Mutating a nanobody against Neisseria single-stranded DNA-binding protein

The target is single-stranded DNA-binding protein from Neisseria: MPYLNRIEVMGNLGKDPELRYLANQTPVTTISLAYTEKWRDKATNEPRERIEWFTVVLYGKQAETVCRYMKKGDCLWVAGKMQSRRYGHHGVEKTVYEIIAGEMQIIHTKQQGETAAGLDYL

The starting nanobody, numbered sequentially along its chain, is: EVQLVESGGGLVQPGRSLTLSCAASGFTFRISYMGWYRQAPGKQRELVALIDNGDAAYADSVKGRFTISRDNAKNSIYLQMNSLRPEDTALYYCAKMRPPSEATEDNYAEYWGQGTQVTVSS

In silico complex, binder last:
Amino acid sequence: MPYLNRIEVMGNLGKDPELRYLANQTPVTTISLAYTEKWRDKATNEPRERIEWFTVVLYGKQAETVCRYMKKGDCLWVAGKMQSRRYGHHGVEKTVYEIIAGEMQIIHTKQQGETAAGLDYL
Amino acid sequence: EVQLVESGGGLVQPGRSLTLSCAASGFTFRISYMGWYRQAPGKQRELVALIDNGDAAYADSVKGRFTISRDNAKNSIYLQMNSLRPEDTALYYCAKMRPPSEATEDNYAEYWGQGTQVTVSS
């Protein structure tokens, strides 16, 4: 049976990334990407925009790289899978959705627009 | 520094309503998971409601009576409590909650407010 689960998003970080660690010492960071669409209203010709927020989880070296080089407002491209999880306790639970990053690329940072995906290990 | 300041508690008669407020600072509010907890005398603190980007979940004991909401412009969450009962008497806490990928059964809440007392009695 064929199957596919892939999502790509390029957007701006909603907060400074924070590097954390799972119990098994795997680095992790959870970021929020703002995807902004802009267009002109066909009827009024006024500028319009829409912002969609995506929760992205990065593990390992990708988490370290993002936390080392990026800040709120910087632009990141990610590709990975959409994954759901039960979140909550004490009988209060809901399903939440996250992008689990497989690939990433730093597109711009405030420090003069560097693309630093290959530079952060040197 | 993360700060959470609850307000709106008080003494009310059964069947009445109260609105609790929590003003947040020291973190990026729009992308945070937030919750209301309560602790009745002699009981453990329990999650009552949680909210992510506008989607909420509730404890069975308060469904249909309580509504959690958020106002990202004011960095605030609210708990509208209708049809209050004596068993709702408790100290109510605002909490900033960990992201789903980092939360475990014992550590959903990262930061707490000081709490606001709600007393439902004739």
């Amino acid at each position: 049976m064929p199957y596919l689960n892939r999502i790509e998003v390029m957007g701006n970080l909603g907060k400074d990334p924070e590097l954390r660690y799972l119990a098994n010492q795997t680095p992790v960071t959870t970021i929020s990407l703002a995807y902004t669409e802009k267009w002109r209203d066909k009827a009024t010709n006024e500028p319009r925009e829409r912002i969609e927020w995506f929760t992205v989880v990065l593990y390992g070296k990708q988490a370290e790289t993002v936390c080392r080089y990026m800040k709120k407002g910087d632009c990141l491209w990610v590709a990975g899978k959409m994954q759901s999880r039960r979140y909550g306790h004490h009988g209060v639970e809901k399903t939440v959705y996250e992008i689990i990053a497989g690939e990433m690329q730093i597109i711009h940072t405030k420090q003069q627009g560097e693309t630093a995906a290959g530079l952060d290990y040197l | 520094e993360v700060q959470l300041v609850e307000s709106g508690g008080g003494l009310v008669q059964p069947g009445r309503s109260l609105t609790l407020s929590c003003a947040a600072s020291g973190f990026t509010f729009r992308i945070s998971y937030m919750g209301w907890y309560r602790q009745a005398p002699g009981k453990q603190r329990e999650l009552v409601a949680l909210i992510d980007n506008g989607d909420a979940a509730y404890a069975d004991s308060v469904k249909g009576r309580f509504t959690i909401s958020r106002d990202n412009a004011k960095n605030s969450i609210y708990l509208q409590m209708n049809s209050l009962r004596p068993e709702d008497t408790a100290l109510y806490y605002c909490a900033k909650m960990r992201p789903p990928s980092e939360a475990t059964e014992d550590n959903y809440a990262e930061y707490w407010g000081q709490g606001t007392q709600v007393t439902v009695s004739s």

All structures and binding effects here are computed rather than measured.

1. What happens with L50F and A103F, when the binder's Leu50 in CDR2 rests against target Val92 and Lys94, and its Ala103 in CDR3 grazes target Tyr87? The design scores far below the start, which remains the current lead. It yields no reliable pose, so contacts cannot explain the drop or assign it to either mutation.

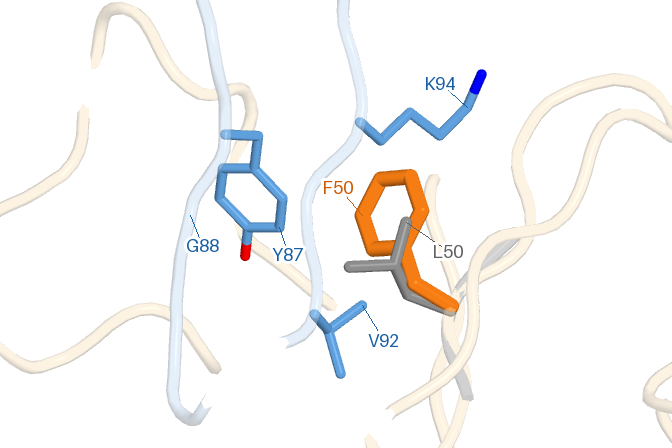
L50F is shown near target Tyr87, Val92 and Lys94, with the old side chain gray, the new one orange and target residues blue. Throughout, dashed lines are the polar contacts of just the one model drawn; the discussion ignores those that don't recur across predictions.

2. How does D55G fare, removing a CDR2 side chain that only brushes target Lys94? It scores above the start and becomes the current lead. Gly55 is just as peripheral, but binder Asp52 now packs against target Lys94, and binder Glu102 against target Leu22 and Val28, while binder Ile31 loses its packing. Glycine's flexibility may let the loops settle differently.

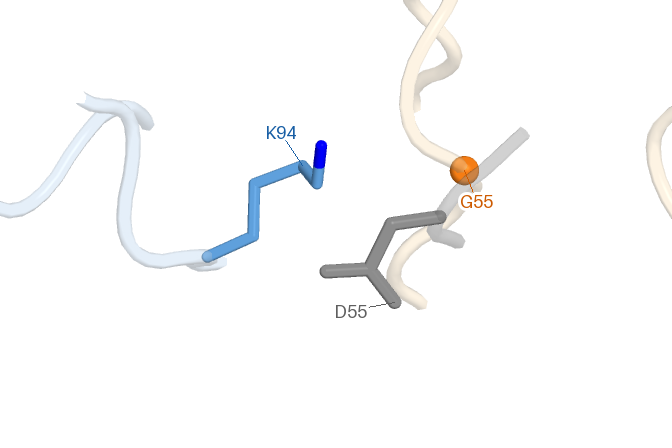
D55G is shown beside target Lys94.

3. The binder's Tyr33 in CDR1 touches target Tyr87, and its Ala57 in CDR2 touches target Glu93; what comes of enlarging both with Y33W and A57I? The pair scores below the current lead and is dropped. Trp33 reaches target Tyr87, Lys94 and Val96, and Ile57 meets target Val92 and Lys94. Losses elsewhere may outweigh this: binder Thr28 leaves target Lys15, and binder Leu47 leaves target His90.

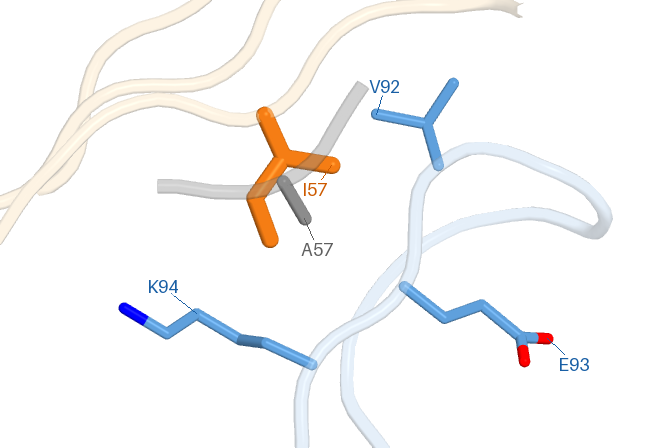
A57I is shown with target Val92, Glu93 and Lys94.

4. What do I31F and Y108Q do, given that Ile31 in CDR1 hardly reaches target Ser32, while Tyr108 in CDR3 lies along target Tyr87, Gly88 and His89 and hydrogen-bonds to the Gly88 backbone? This design scores above the current lead, and both mutations carry forward. Phe31 covers target Gly14, Lys15, Ser32 and Trp53, and Gln108 keeps the backbone bond. Binder Asp52 gains a hydrogen bond to target Tyr87, though framework bonds to target His89 and His90 disappear. The ring's packing may help, but neither mutation is tested alone.

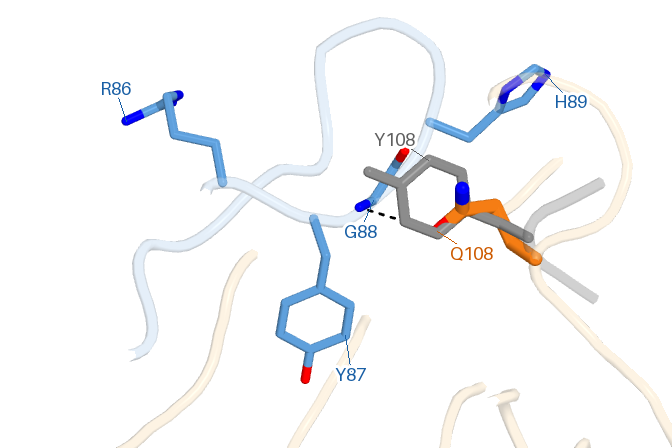
Y108Q is shown with target Tyr87, Gly88 and His89.

5. Where binder Phe31 covers target Gly14, Lys15, Ser32 and Trp53, what is the effect of F31L? It scores far below the current lead, so Phe31 stays. Leucine loses Lys15 from that patch, and binder Asp52 loses its bond to target Tyr87. The patch seems to prefer a broad, flat ring to a smaller branched chain.

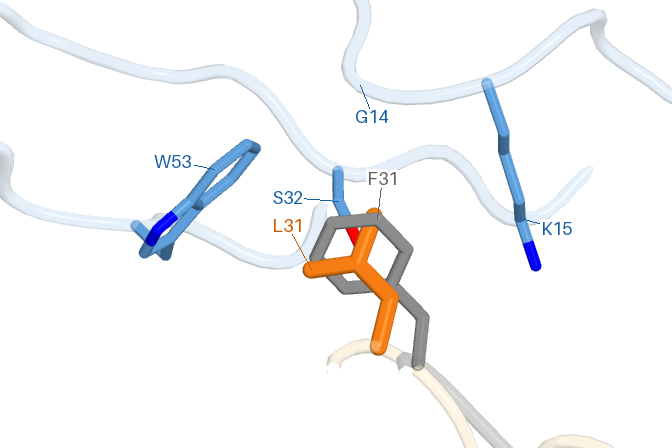
F31L is shown with target Gly14, Lys15, Ser32 and Trp53.

6. What follows from G55Y and E102M, when binder Gly55 skims target Lys94, and Glu102 in CDR3 touches target Leu22 and Val28 and forms a salt bridge with target Arg20? The result scores below the current lead and is set aside. Tyr55 adds little contact, while Met102 lies against Arg20 and Leu22 with no charge to pair. The lost salt bridge is a plausible cost, as is the loss of glycine's flexibility.

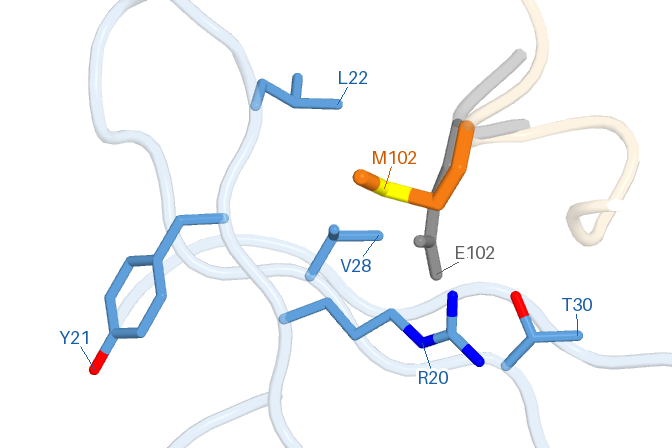
E102M is shown with target Arg20, Leu22 and Val28.

7. Pro100 in CDR3 sits against target Tyr87 and Val96; how does P100W compare? Tryptophan scores far below the current lead and is not kept. It retains those partners and adds target Gln83, Arg85 and Glu98, but binder Leu50 leaves target Val92, and binder Asp52 no longer bonds to Tyr87. Replacing a rigid proline may reshape CDR3 and disturb the seating of CDR2.

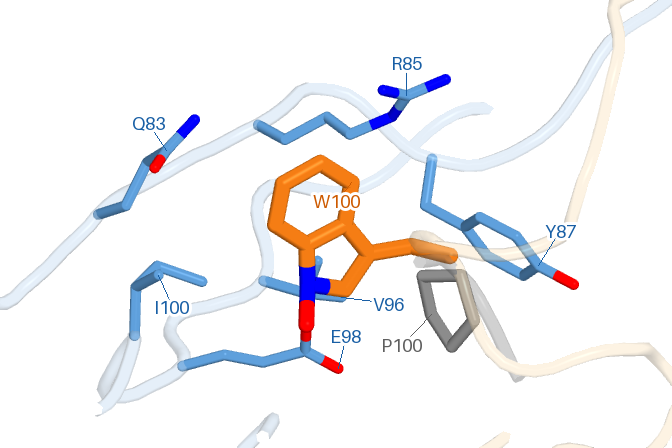
P100W is shown with target Gln83, Arg85, Tyr87, Val96 and Glu98.

8. What about S101W, at a CDR3 serine that hydrogen-bonds to target Thr30 and touches target Val57? The current lead holds, as this design scores far below it. Trp101 meets target Val28 and Val57 without the hydrogen bond, and neighbouring binder Glu102 loses packing against target Arg20 and Val28. The large ring probably crowds its neighbour.

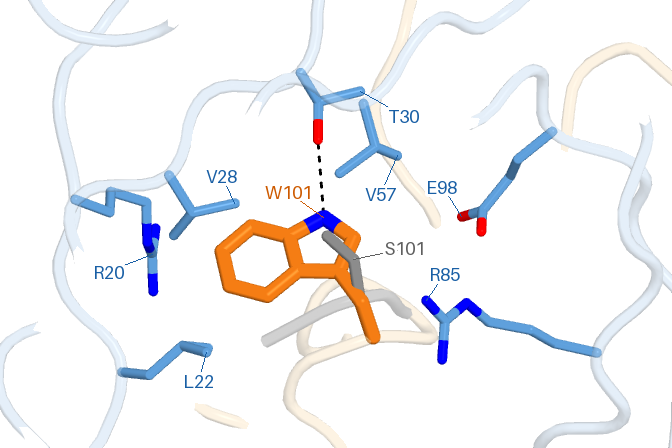
S101W is shown with target Arg20, Val28, Thr30 and Val57.

9. With binder Ala57 against target Lys94, and binder Pro100 against target Tyr87 and Val96, what do A57V and P100I bring? Together they score far below the current lead, and neither is retained. Val57 spans target Val92 to Lys94, and the new isoleucine adds target Arg85. Binder Leu50 and Asp52 suffer the same losses as with P100W, which suggests the proline matters, although Val57 may contribute.

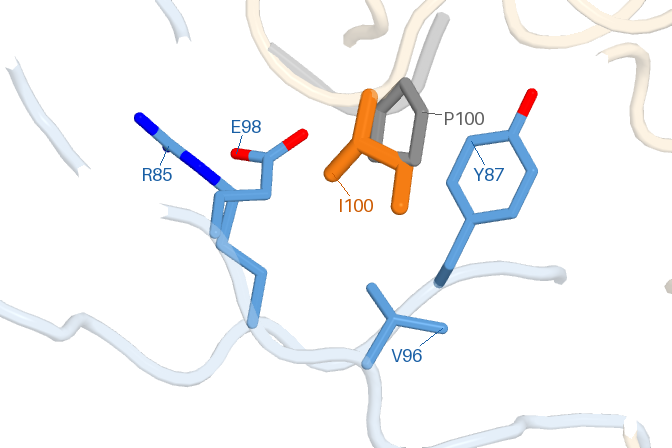
P100I is shown with target Arg85, Tyr87, Val96 and Glu98.

10. How does a positive charge fare when P100R replaces the proline beside target Tyr87 and Val96? The design scores below the current lead, leaving Pro100 in place. Arg100 keeps those partners and hydrogen-bonds to the backbone of target Arg86, but lies close to target Arg85. Charge repulsion may add to the cost of the same CDR2 losses, with the new bond perhaps offsetting part of it.

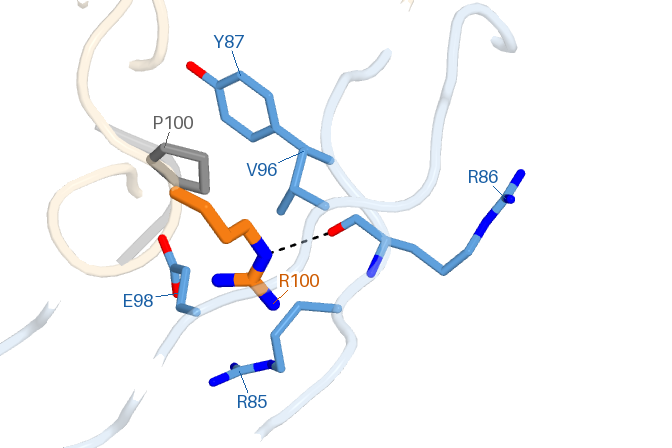
P100R is shown with target Arg85, Arg86, Tyr87 and Val96.

11. Binder Ser101 bonds to target Thr30 and touches target Val57; what does S101I do there? Isoleucine scores above the current lead and is carried forward. It gives up the hydrogen bond but nestles against target Val57, Tyr59 and Arg85, while framework Tyr37 regains its bond to target His89. Given the tryptophan result, this site appears to suit a hydrophobic side chain of moderate size.

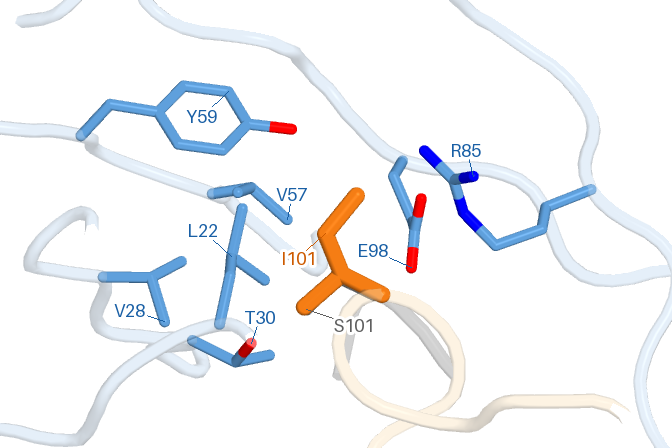
S101I is shown with target Thr30, Val57, Tyr59 and Arg85.

12. What results from G54R and Q108D, when Gly54 in CDR2 scarcely meets target Lys94, and binder Gln108 touches target Gly88 and His89 and bonds to the Gly88 backbone? The pair scores below the current lead and is discarded. Arg54 forms a salt bridge with target Glu52 and bonds to the backbone of target Trp53. Asp108 bonds to His89 instead of Gly88, while binder Tyr37 and Asp52 lose their hydrogen bonds to the target. The new polar contacts may not repay those they displace.

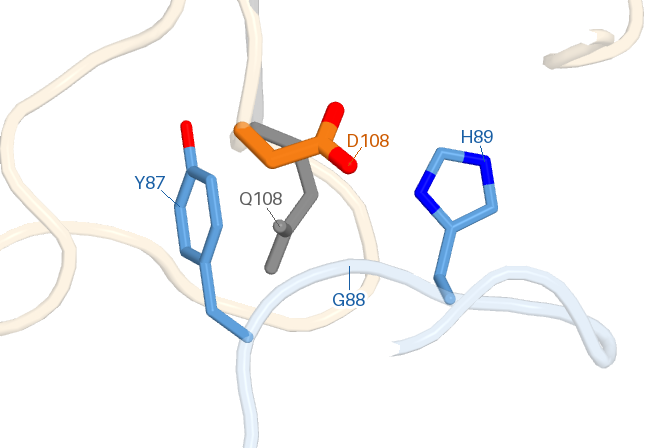
Q108D is shown with target Tyr87, Gly88 and His89.

13. What does A57S change, adding a hydroxyl where binder Ala57 rests on target Lys94? It scores about level with the current lead, so Ala57 stays. Ser57 keeps that contact and hydrogen-bonds to the backbone of target Glu93, and the backbone of binder Gly55 bonds to Lys94. These bonds may be worth little more than the ones to water they replace.

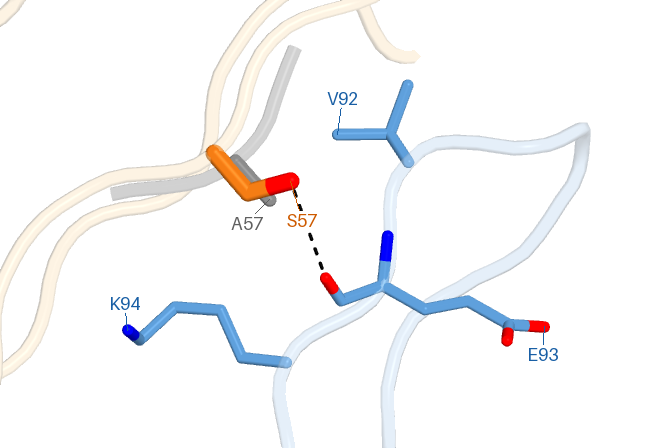
A57S is shown with target Val92, Glu93 and Lys94.

14. How do F31V and Q108L fare, replacing the ring over target Gly14, Lys15, Ser32 and Trp53 and the amide at target Gly88 and His89? This combination scores below the current lead and is not adopted. Val31 misses Gly14, and Leu108 touches target Tyr87 and Gly88 but lacks a polar group for the backbone bond. Either loss could matter, and the first agrees with F31L.

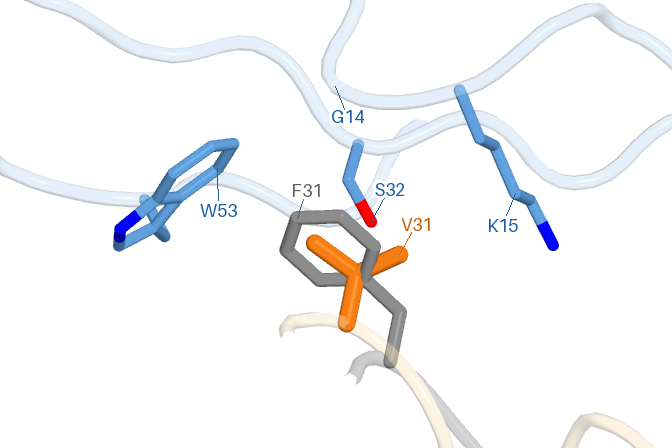
F31V is shown with target Gly14, Lys15, Ser32 and Trp53.

15. What happens when P100M puts a flexible chain where proline meets target Tyr87 and Val96? Methionine scores far below the current lead and is dropped. It adds target Arg85 and Glu98, but the CDR2 losses recur and binder Ile101 leaves target Val57. Every replacement tried here disturbs CDR2, suggesting that proline's shape matters more than extra reach.

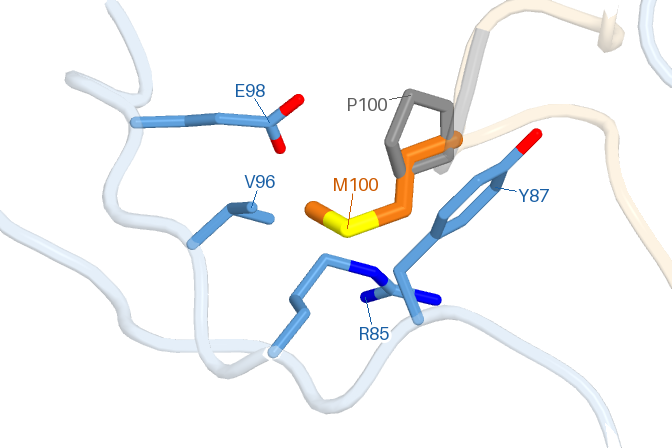
P100M is shown with target Arg85, Tyr87, Val96 and Glu98.

The best overall is design 11, which carries I31F, D55G, S101I and Y108Q. It scores far above the start, and its interface is predicted with confidence.

Its sequence is: EVQLVESGGGLVQPGRSLTLSCAASGFTFRFSYMGWYRQAPGKQRELVALIDNGGAAYADSVKGRFTISRDNAKNSIYLQMNSLRPEDTALYYCAKMRPPIEATEDNQAEYWGQGTQVTVSS

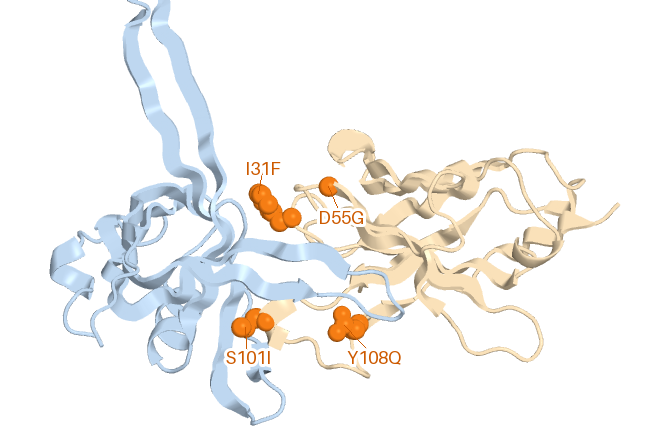
The final complex is shown with the target pale blue, the binder pale orange and side chains that differ from the start as orange spheres.

The predictions favor an aromatic ring at binder position 31, over the target's Lys15 and Trp53 patch. In CDR3 they favor proline at 100 against target Tyr87 and Val96, and a medium hydrophobic residue at 101 against target Val57 and Tyr59. With less certainty, since the mutations came in pairs, they favor an acid at 102 facing target Arg20 and a side chain at 108 that donates a hydrogen bond to the target's Gly88 backbone.

In CDR2 they favor glycine at 55 and a small residue at 57. The bond from binder Asp52 to target Tyr87 also looks worth preserving: once it appears, every design that scores below the current lead lacks it. For predicted binding, avoid shrinking residue 31, replacing Pro100 or putting tryptophan at 101, and weigh each new contact against those it displaces.